User: What does the starting design look like, and how does it sit on its target, the lysozyme of Paralvinella palmiformis?

Target sequence: MFSYLAFVIATGIISGTFAAPKTNPPPSFTQNCLDCICQTEGCMAYEGRCYWDVYSDSCGPFAIKLEYWCDANNIYPCTSDYDQEFRDCTMYYACAVDTVNGYMRRYGEYCTGGRTPTCEDYARIHNGGPKGCTCDCTDGYWNIECEMDVRRFFKKRKSDDSDNNQDIPSTSETHV

Starting binder sequence: MFPHARRQFRRAVEMVEEGEINADDVKEYIAFLKEMLEKVKNPENRADVIKLIELVEELVRELEAAA

Predicted starting complex, target first:
């Protein structure tokens, strides 16, 4: 009796009673910014999918790679042993959002050197990694793939029909 | 060459192929890109936006020719 019940509780296998860690976003990482990144990556069109992208698979609404997921979850060393767990999480919106939030908490102010990150900073970090906000290699991602994303443009048009304006990209950070 | 512009172009083609947008919709996107280009100051980013506009204008011409 003891070992069976204690084993089940200690491993967290009991369905419905398992309290998975929730990763809250940094305060400056707004829903509008998350939506911008999601649309840039293709968002729900890629839910439940992984696909080959340059040198490895990217998964789900945020096009997350294994290394990103490992960083967001403090998994070290990051090995292919985690491949199925990585895919099962990042293919789906809710777990992918937790992963993005974890990544932005880890690297947001790290990248900016302590300055409160803007949406541009977060988008560049998503694309370029821990130092992406200081790399001109992410200029095209921010300007073309986030600000001017074709899917975001048409989603915004539909949102205007429903009187929803929170998906408008911020222009308050235009100074370089 | 212009990987960001080509990625957006591929996404636009995918949306057309899936029936989500048509040639008139792509024309609206082109107008938006031209408006945004006025705000982009970095020369490399301007070149990328110009390339994207070229690609989606060609897409419109192809769609209208096939109609």
């Amino acid at each position: 009796m003891f070992s069976y019940l204690a084993f089940v509780i200690a491993t967290g296998i009991i369905s419905g009673t398992f309290a998975a860690p929730k990763t809250n976003p940094p305060p400056s990482f707004t829903q509008n910014c998350l939506d911008c990144i999601c649309q840039t990556e293709g968002c729900m069109a890629y839910e439940g999918r992984c696909y080959w992208d340059v040198y490895s698979d990217s998964c789900g609404p945020f096009a997350i790679k294994l290394e990103y997921w490992c960083d967001a979850n403090n998994i070290y060393p990051c090995t292919s042993d985690y491949d199925q767990e990585f895919r099962d999480c990042t293919m789906y919106y809710a777990c992918a959002v937790d992963t993005v939030n974890g990544y932005m908490r880890r690297y947001g102010e790290y990248c900016t050197g302590g300055r409160t990150p803007t949406c541009e900073d977060y988008a560049r970090i998503h694309n370029g990694g821990p130092k992406g906000c200081t790399c001109d290699c992410t200029d095209g991602y921010w300007n073309i793939e986030c600000e001017m994303d074709v899917r975001r443009f048409f989603k915004k048009r539909k949102s205007d029909d429903s009187d929803n304006n929170q998906d408008i990209p911020s222009t308050s950070e235009t100074h370089v | 060459m212009f990987p960001h512009a080509r990625r957006q172009f591929r996404r636009a083609v995918e949306m057309v192929e899936e029936g989500e947008i048509n040639a008139d919709d792509v024309k609206e996107y082109i107008a938006f890109l031209k408006e945004m280009l006025e705000k982009v100051k970095n020369p490399e980013n301007r070149a990328d936006v110009i390339k994207l506009i070229e690609l989606v204008e060609e897409l419109v011409r192809e769609l209208e020719a096939a109609a």

Advisor: It is a 67-residue minibinder whose three helices meet a largely helical stretch of the target. Binder residues including M15, Y29, F32, L33 and V49 cover a hydrophobic strip formed by target I144, M148, V150, F153 and F154. Around it, binder R7 and R11 pair with target acids, while E14, D25 and E28 pair with target arginines. All structures and binding effects here are computed, not measured.

User: What happens with L33S in the binder's second helix?

Advisor: L33S is predicted to diminish binding. Leucine rests against target M148, whereas the serine variant cannot be placed reliably on the target. A small polar side chain probably covers the methionine poorly and may weaken the binder's own core.

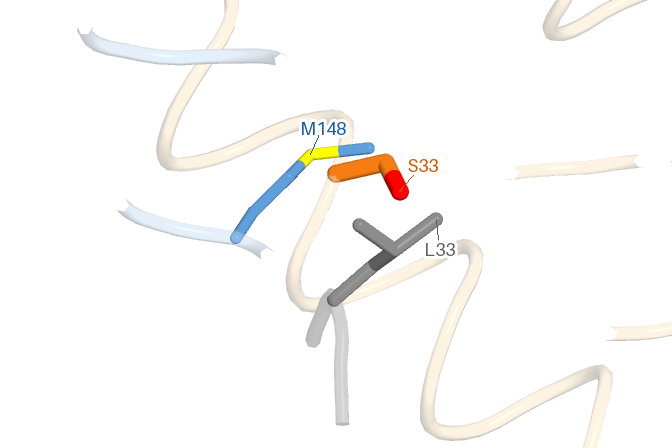
Binder substitution L33S near target M148, with the old side chain gray, the new one orange and target residues blue. Each close-up shows one of several predicted models, with close polar atoms joined by dashes; some don't hold up in repeat predictions, and the text doesn't count them.

User: And E28V, in the same helix?

Advisor: Predicted binding is about the same. Valine keeps the contact with target F153 but gives up the salt bridge to R157, which suggests that this charge pair adds little.

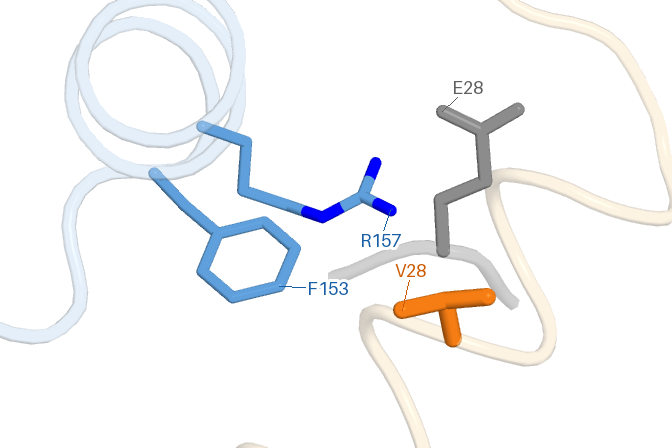
E28V with target F153 and R157.

User: What about E14D in the first helix?

Advisor: E14D is computed to be roughly neutral. Glutamate forms a salt bridge with target R151, while the shorter aspartate makes no lasting contact, so this bridge also looks dispensable.

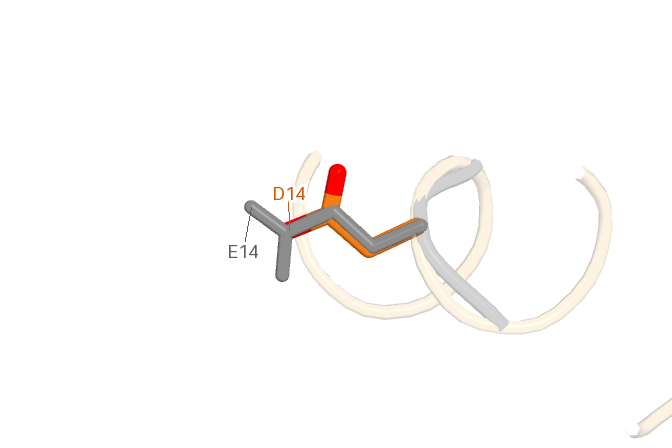
E14D, with the old binder superimposed on the new pose and no target residue near enough to show.

User: How does H4R fare, near the start of that helix?

Advisor: H4R is predicted to boost binding greatly, and this variant becomes the working design. Histidine lies against target G140, Y141, I144 and E145, donating a hydrogen bond to E145. Arginine lets go of Y141, keeps the others and forms a salt bridge with E145. Its dependable positive charge probably suits this acidic region better than a mostly neutral histidine.

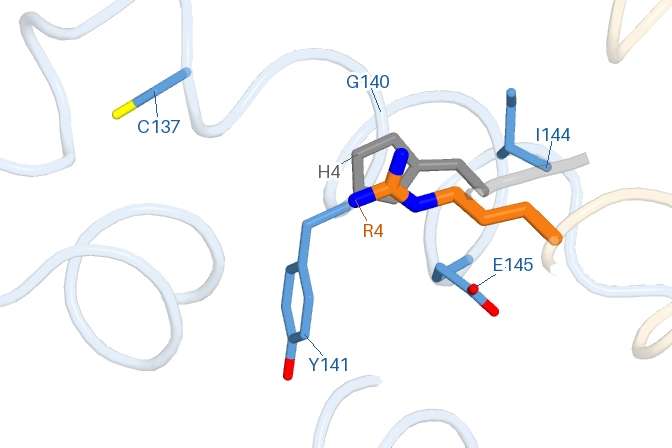
H4R with target C137, G140, Y141, I144 and E145.

User: With R4 in place, what does D25Q do in the second helix?

Advisor: It leaves predicted binding essentially unchanged. Glutamine still leans on target F154 but lacks the charge for aspartate's salt bridge to R157, a loss that appears to cost little.

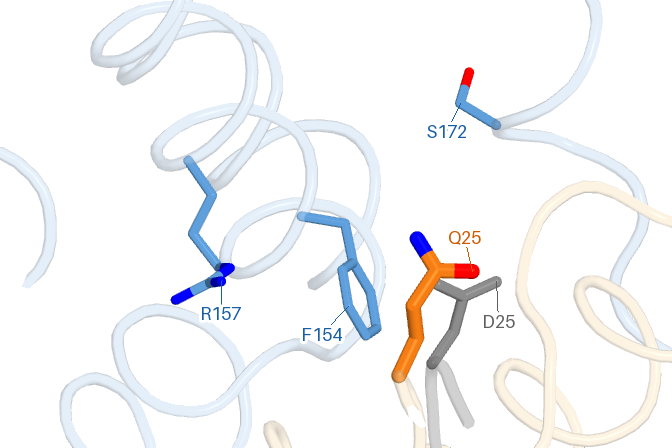
D25Q with target F154, R157 and S172.

User: Back at position 14, what about E14Q?

Advisor: This variant is predicted to bind about as well as the working design. The bridge to target R151 disappears, as with aspartate. Binder R11 also moves from target Q39 to R151, and binder N45 meets target D139, with no evident net effect.

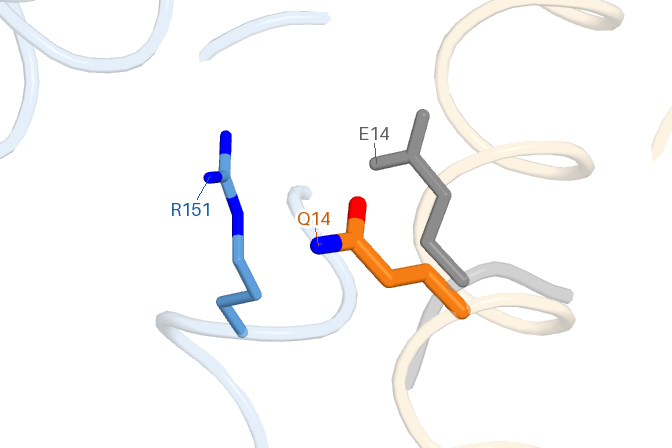
E14Q with target R151.

User: And its neighbor, with M15W?

Advisor: M15W is computed to be about neutral. Methionine touches target V150, R151 and F154. Tryptophan keeps R151 and F154 but leaves V150, and binder E14 loses its salt bridge. The larger ring seems to be accommodated without improving the fit.

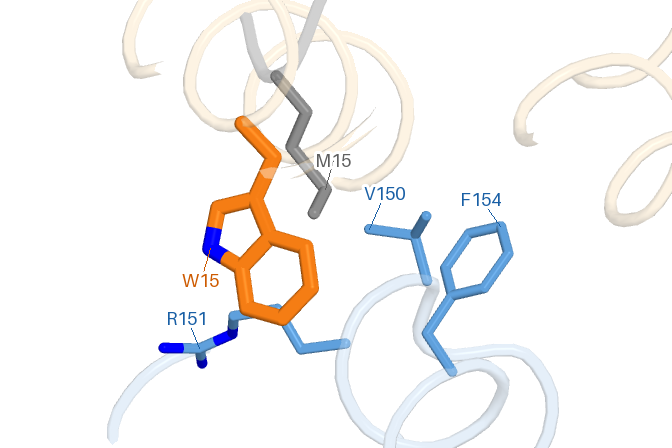
M15W with target V150, R151 and F154.

User: What comes of N45A in the third helix?

Advisor: N45A is predicted to improve binding substantially, so it joins R4 in the working design. Asparagine only grazes target D139, G140 and I144, while alanine settles against D139. The binder's adjoining loop engages too: the K41 backbone hydrogen-bonds to target D139, and N42 meets target D136. Elsewhere, binder R11 moves from target Q39 to R151, and the E14 bridge is lost. The small, helix-friendly alanine plausibly lets this end of the binder approach more closely.

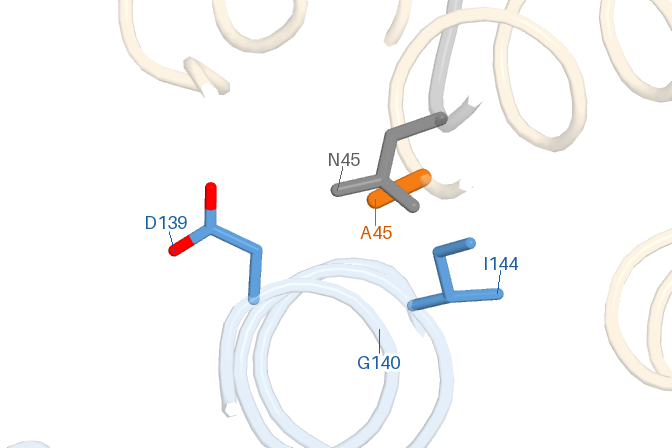
N45A with target D139, G140 and I144.

User: What about E17R in the first helix?

Advisor: Predicted binding hardly changes. Neither side chain holds a contact with the target, which probably explains why reversing the charge matters so little here.

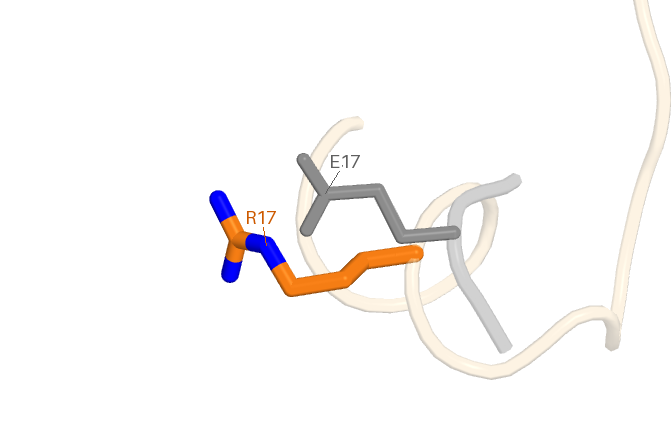
E17R, with no target residue close enough to be drawn.

User: And K41E, in the binder's loop before the third helix?

Advisor: K41E is predicted to impair binding severely. The backbone hydrogen bond from this position to target D139 disappears, and binder N42 loses both its contact with target D136 and its own backbone bond to D139. Glutamate has the same backbone as lysine, so the likely cause is charge: an acid near these aspartates would push the loop away.

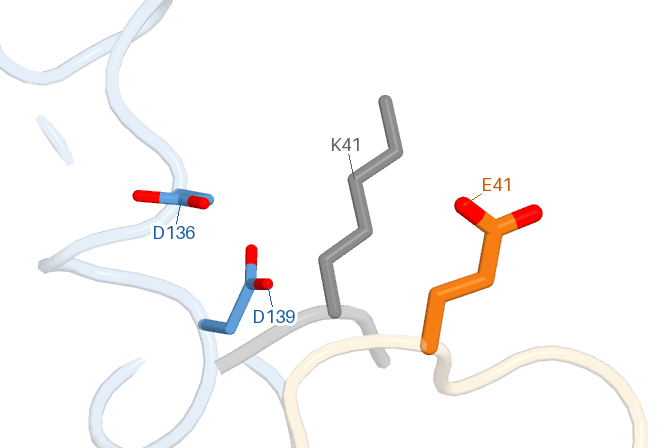
K41E with target D136 and D139.

User: How does Q8F turn out in the first helix?

Advisor: It is computed to be highly unfavorable. Glutamine lies against target D149 and hydrogen-bonds to it, as well as to the backbone of I144 and V150. With phenylalanine, no dependable binding arrangement emerges. The ring cannot replace those bonds and may also be too bulky.

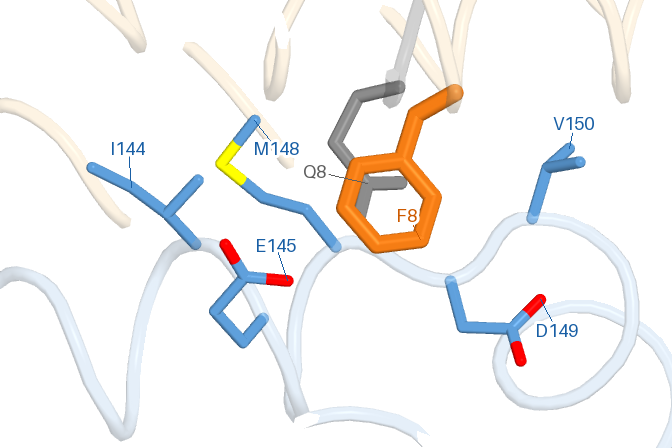
Q8F with target I144, E145, M148, D149 and V150.

User: What does Y29L do in the second helix?

Advisor: The variant is predicted to bind worse. Tyrosine hydrogen-bonds to the backbone of target M148 and nestles against V150, F153 and F154. Leucine touches M148 and both phenylalanines, but loses V150 and the hydrogen bond. Binder Q8 also loses its bond to target D149. Binder Q8 and R11 now touch target V150, R11 leaves R151 and the E14 bridge returns, but these shifts apparently do not make up for tyrosine's reach and hydroxyl.

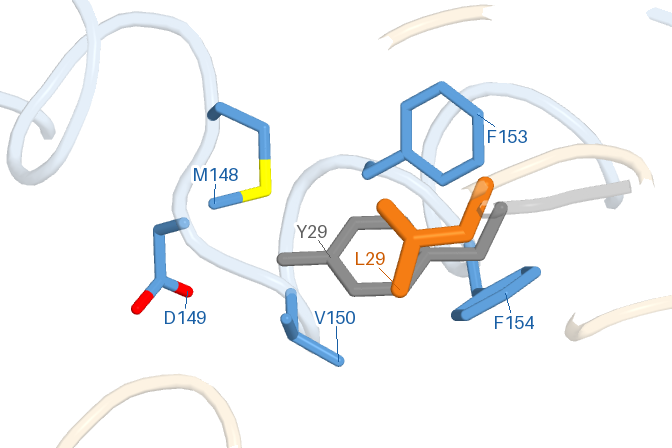
Y29L with target M148, D149, V150, F153 and F154.

User: And D48V in the third helix?

Advisor: D48V is predicted to diminish binding sharply. Both side chains touch target I144, so the contacts do not explain the result. Valine's poorer fit in helices is one possibility.

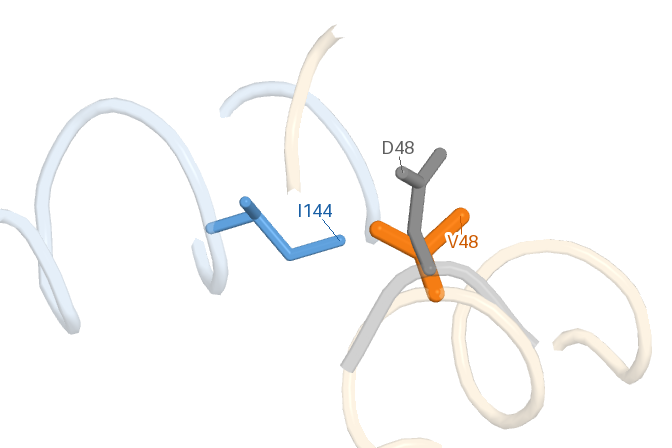
D48V with target I144.

User: Returning to position 8, what about Q8T?

Advisor: Q8T is predicted to impair binding strongly. Threonine merely brushes target I144, D149 and V150, making none of glutamine's hydrogen bonds, although binder E14 regains its bridge. Taken with Q8F, this suggests that the position needs both glutamine's length and its amide group.

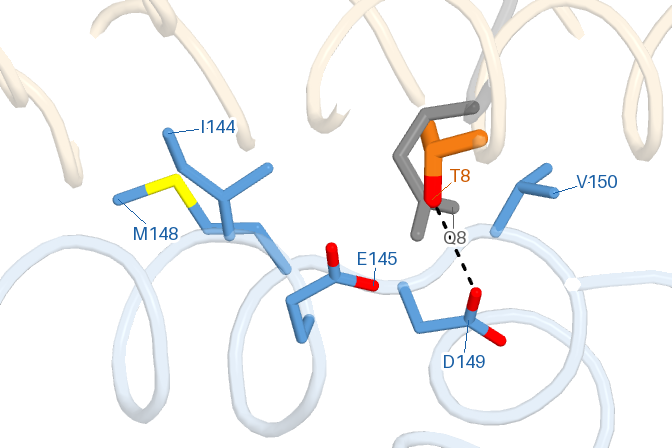
Q8T with target I144, E145, M148, D149 and V150.

User: What happens next door with R7A?

Advisor: This substitution is computed to be very unfavorable. Arginine's salt bridge to target E145 vanishes, alanine makes no stable contact, and the binder shifts. Binder R4 leaves target G140 and I144, and Q8 loses its bond to the I144 backbone. New contacts from binder Q8, V40 and A45 to target M148, W142 and I144, respectively, do not compensate. R7 probably holds the first helix in position.

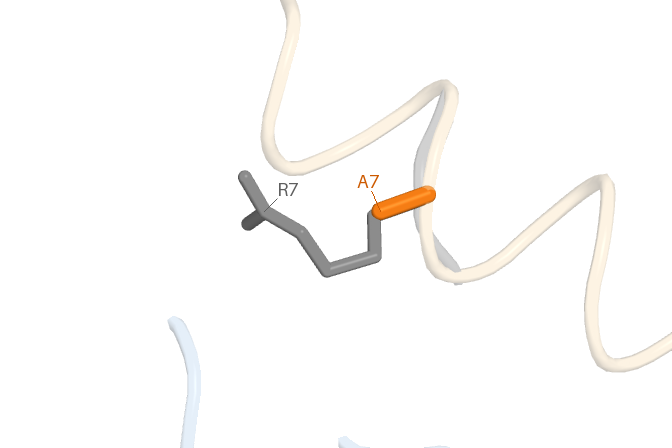
R7A, with the old binder superimposed on the new pose and no target residue within drawing range.

User: What about I21L, in the loop after the first helix?

Advisor: It is predicted to bind much like the working design. Isoleucine and leucine both rest against target F154, and either hydrophobic shape seems to serve.

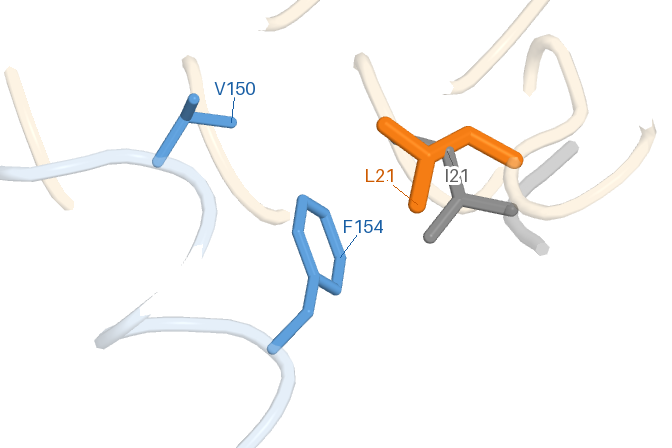
I21L with target V150 and F154.

User: And M36V in the second helix?

Advisor: M36V is predicted to boost binding, and the working design takes it on alongside R4 and A45. Valine retains methionine's contacts with target E147 and M148 and adds N143. A compact, less flexible side chain may let this part of the helix sit more snugly.

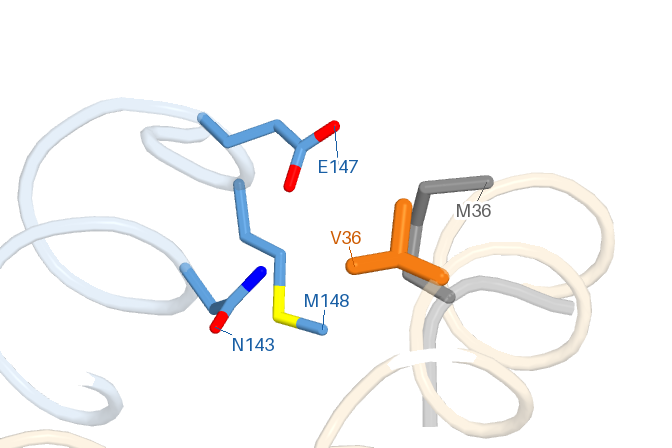
M36V with target N143, E147 and M148.

User: What does R11K do in the first helix?

Advisor: R11K is computed to be about neutral, so arginine stays. Lysine preserves the salt bridge to target D149, trades contact with R151 for V150 and hydrogen-bonds to Q39. Binder E18 and E20 also pair with target R151. Either positive side chain appears adequate.

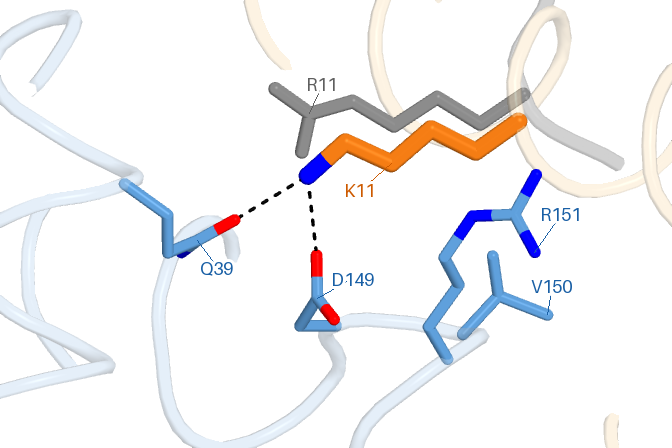
R11K with target Q39, D149, V150 and R151.

User: Which design comes out best overall?

Advisor: The one carrying H4R+M36V+N45A. It is predicted to bind far better than the starting design, and its interface is modelled with confidence.

Final binder sequence: MFPRARRQFRRAVEMVEEGEINADDVKEYIAFLKEVLEKVKNPEARADVIKLIELVEELVRELEAAA

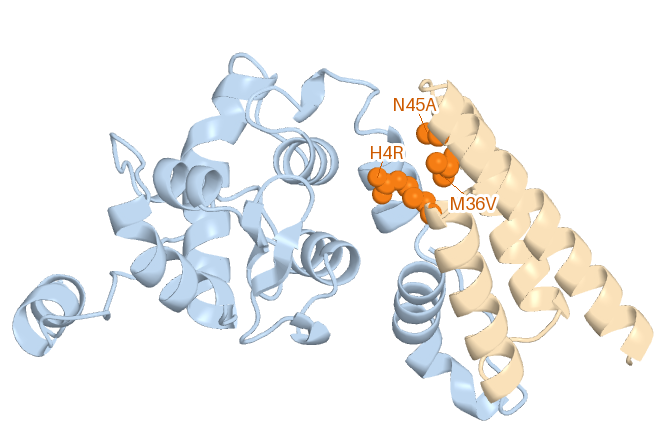
The final complex, with the target pale blue, the binder pale orange and the side chains that differ from the start as orange spheres.

User: So what does this target want from a binder?

Advisor: The predictions favor hydrophobic cover for the target's strip from I144 to F154, held in place by specific polar bonds. On the binder, that means leucine at 33 and compact valine at 36 against target M148, with Q8 and Y29 reaching the target's backbone. Binder positions 15 and 21, beside target F154, accept the other hydrophobic residues tried.

The predictions also favor positive charge toward the target's acids: arginines at binder positions 4 and 7 for E145, and arginine or lysine at 11 for D149. A small alanine at binder position 45, with lysine kept at 41, suits the approach to target D136 and D139. Salt bridges to target R151 and R157 appear optional individually.

They argue against an acid at binder position 41, a bulky ring or short side chain at 8, and removing the charge at 7. Serine at 33, leucine at 29 and valine at 48 are also best avoided, though the reason for the last remains unclear.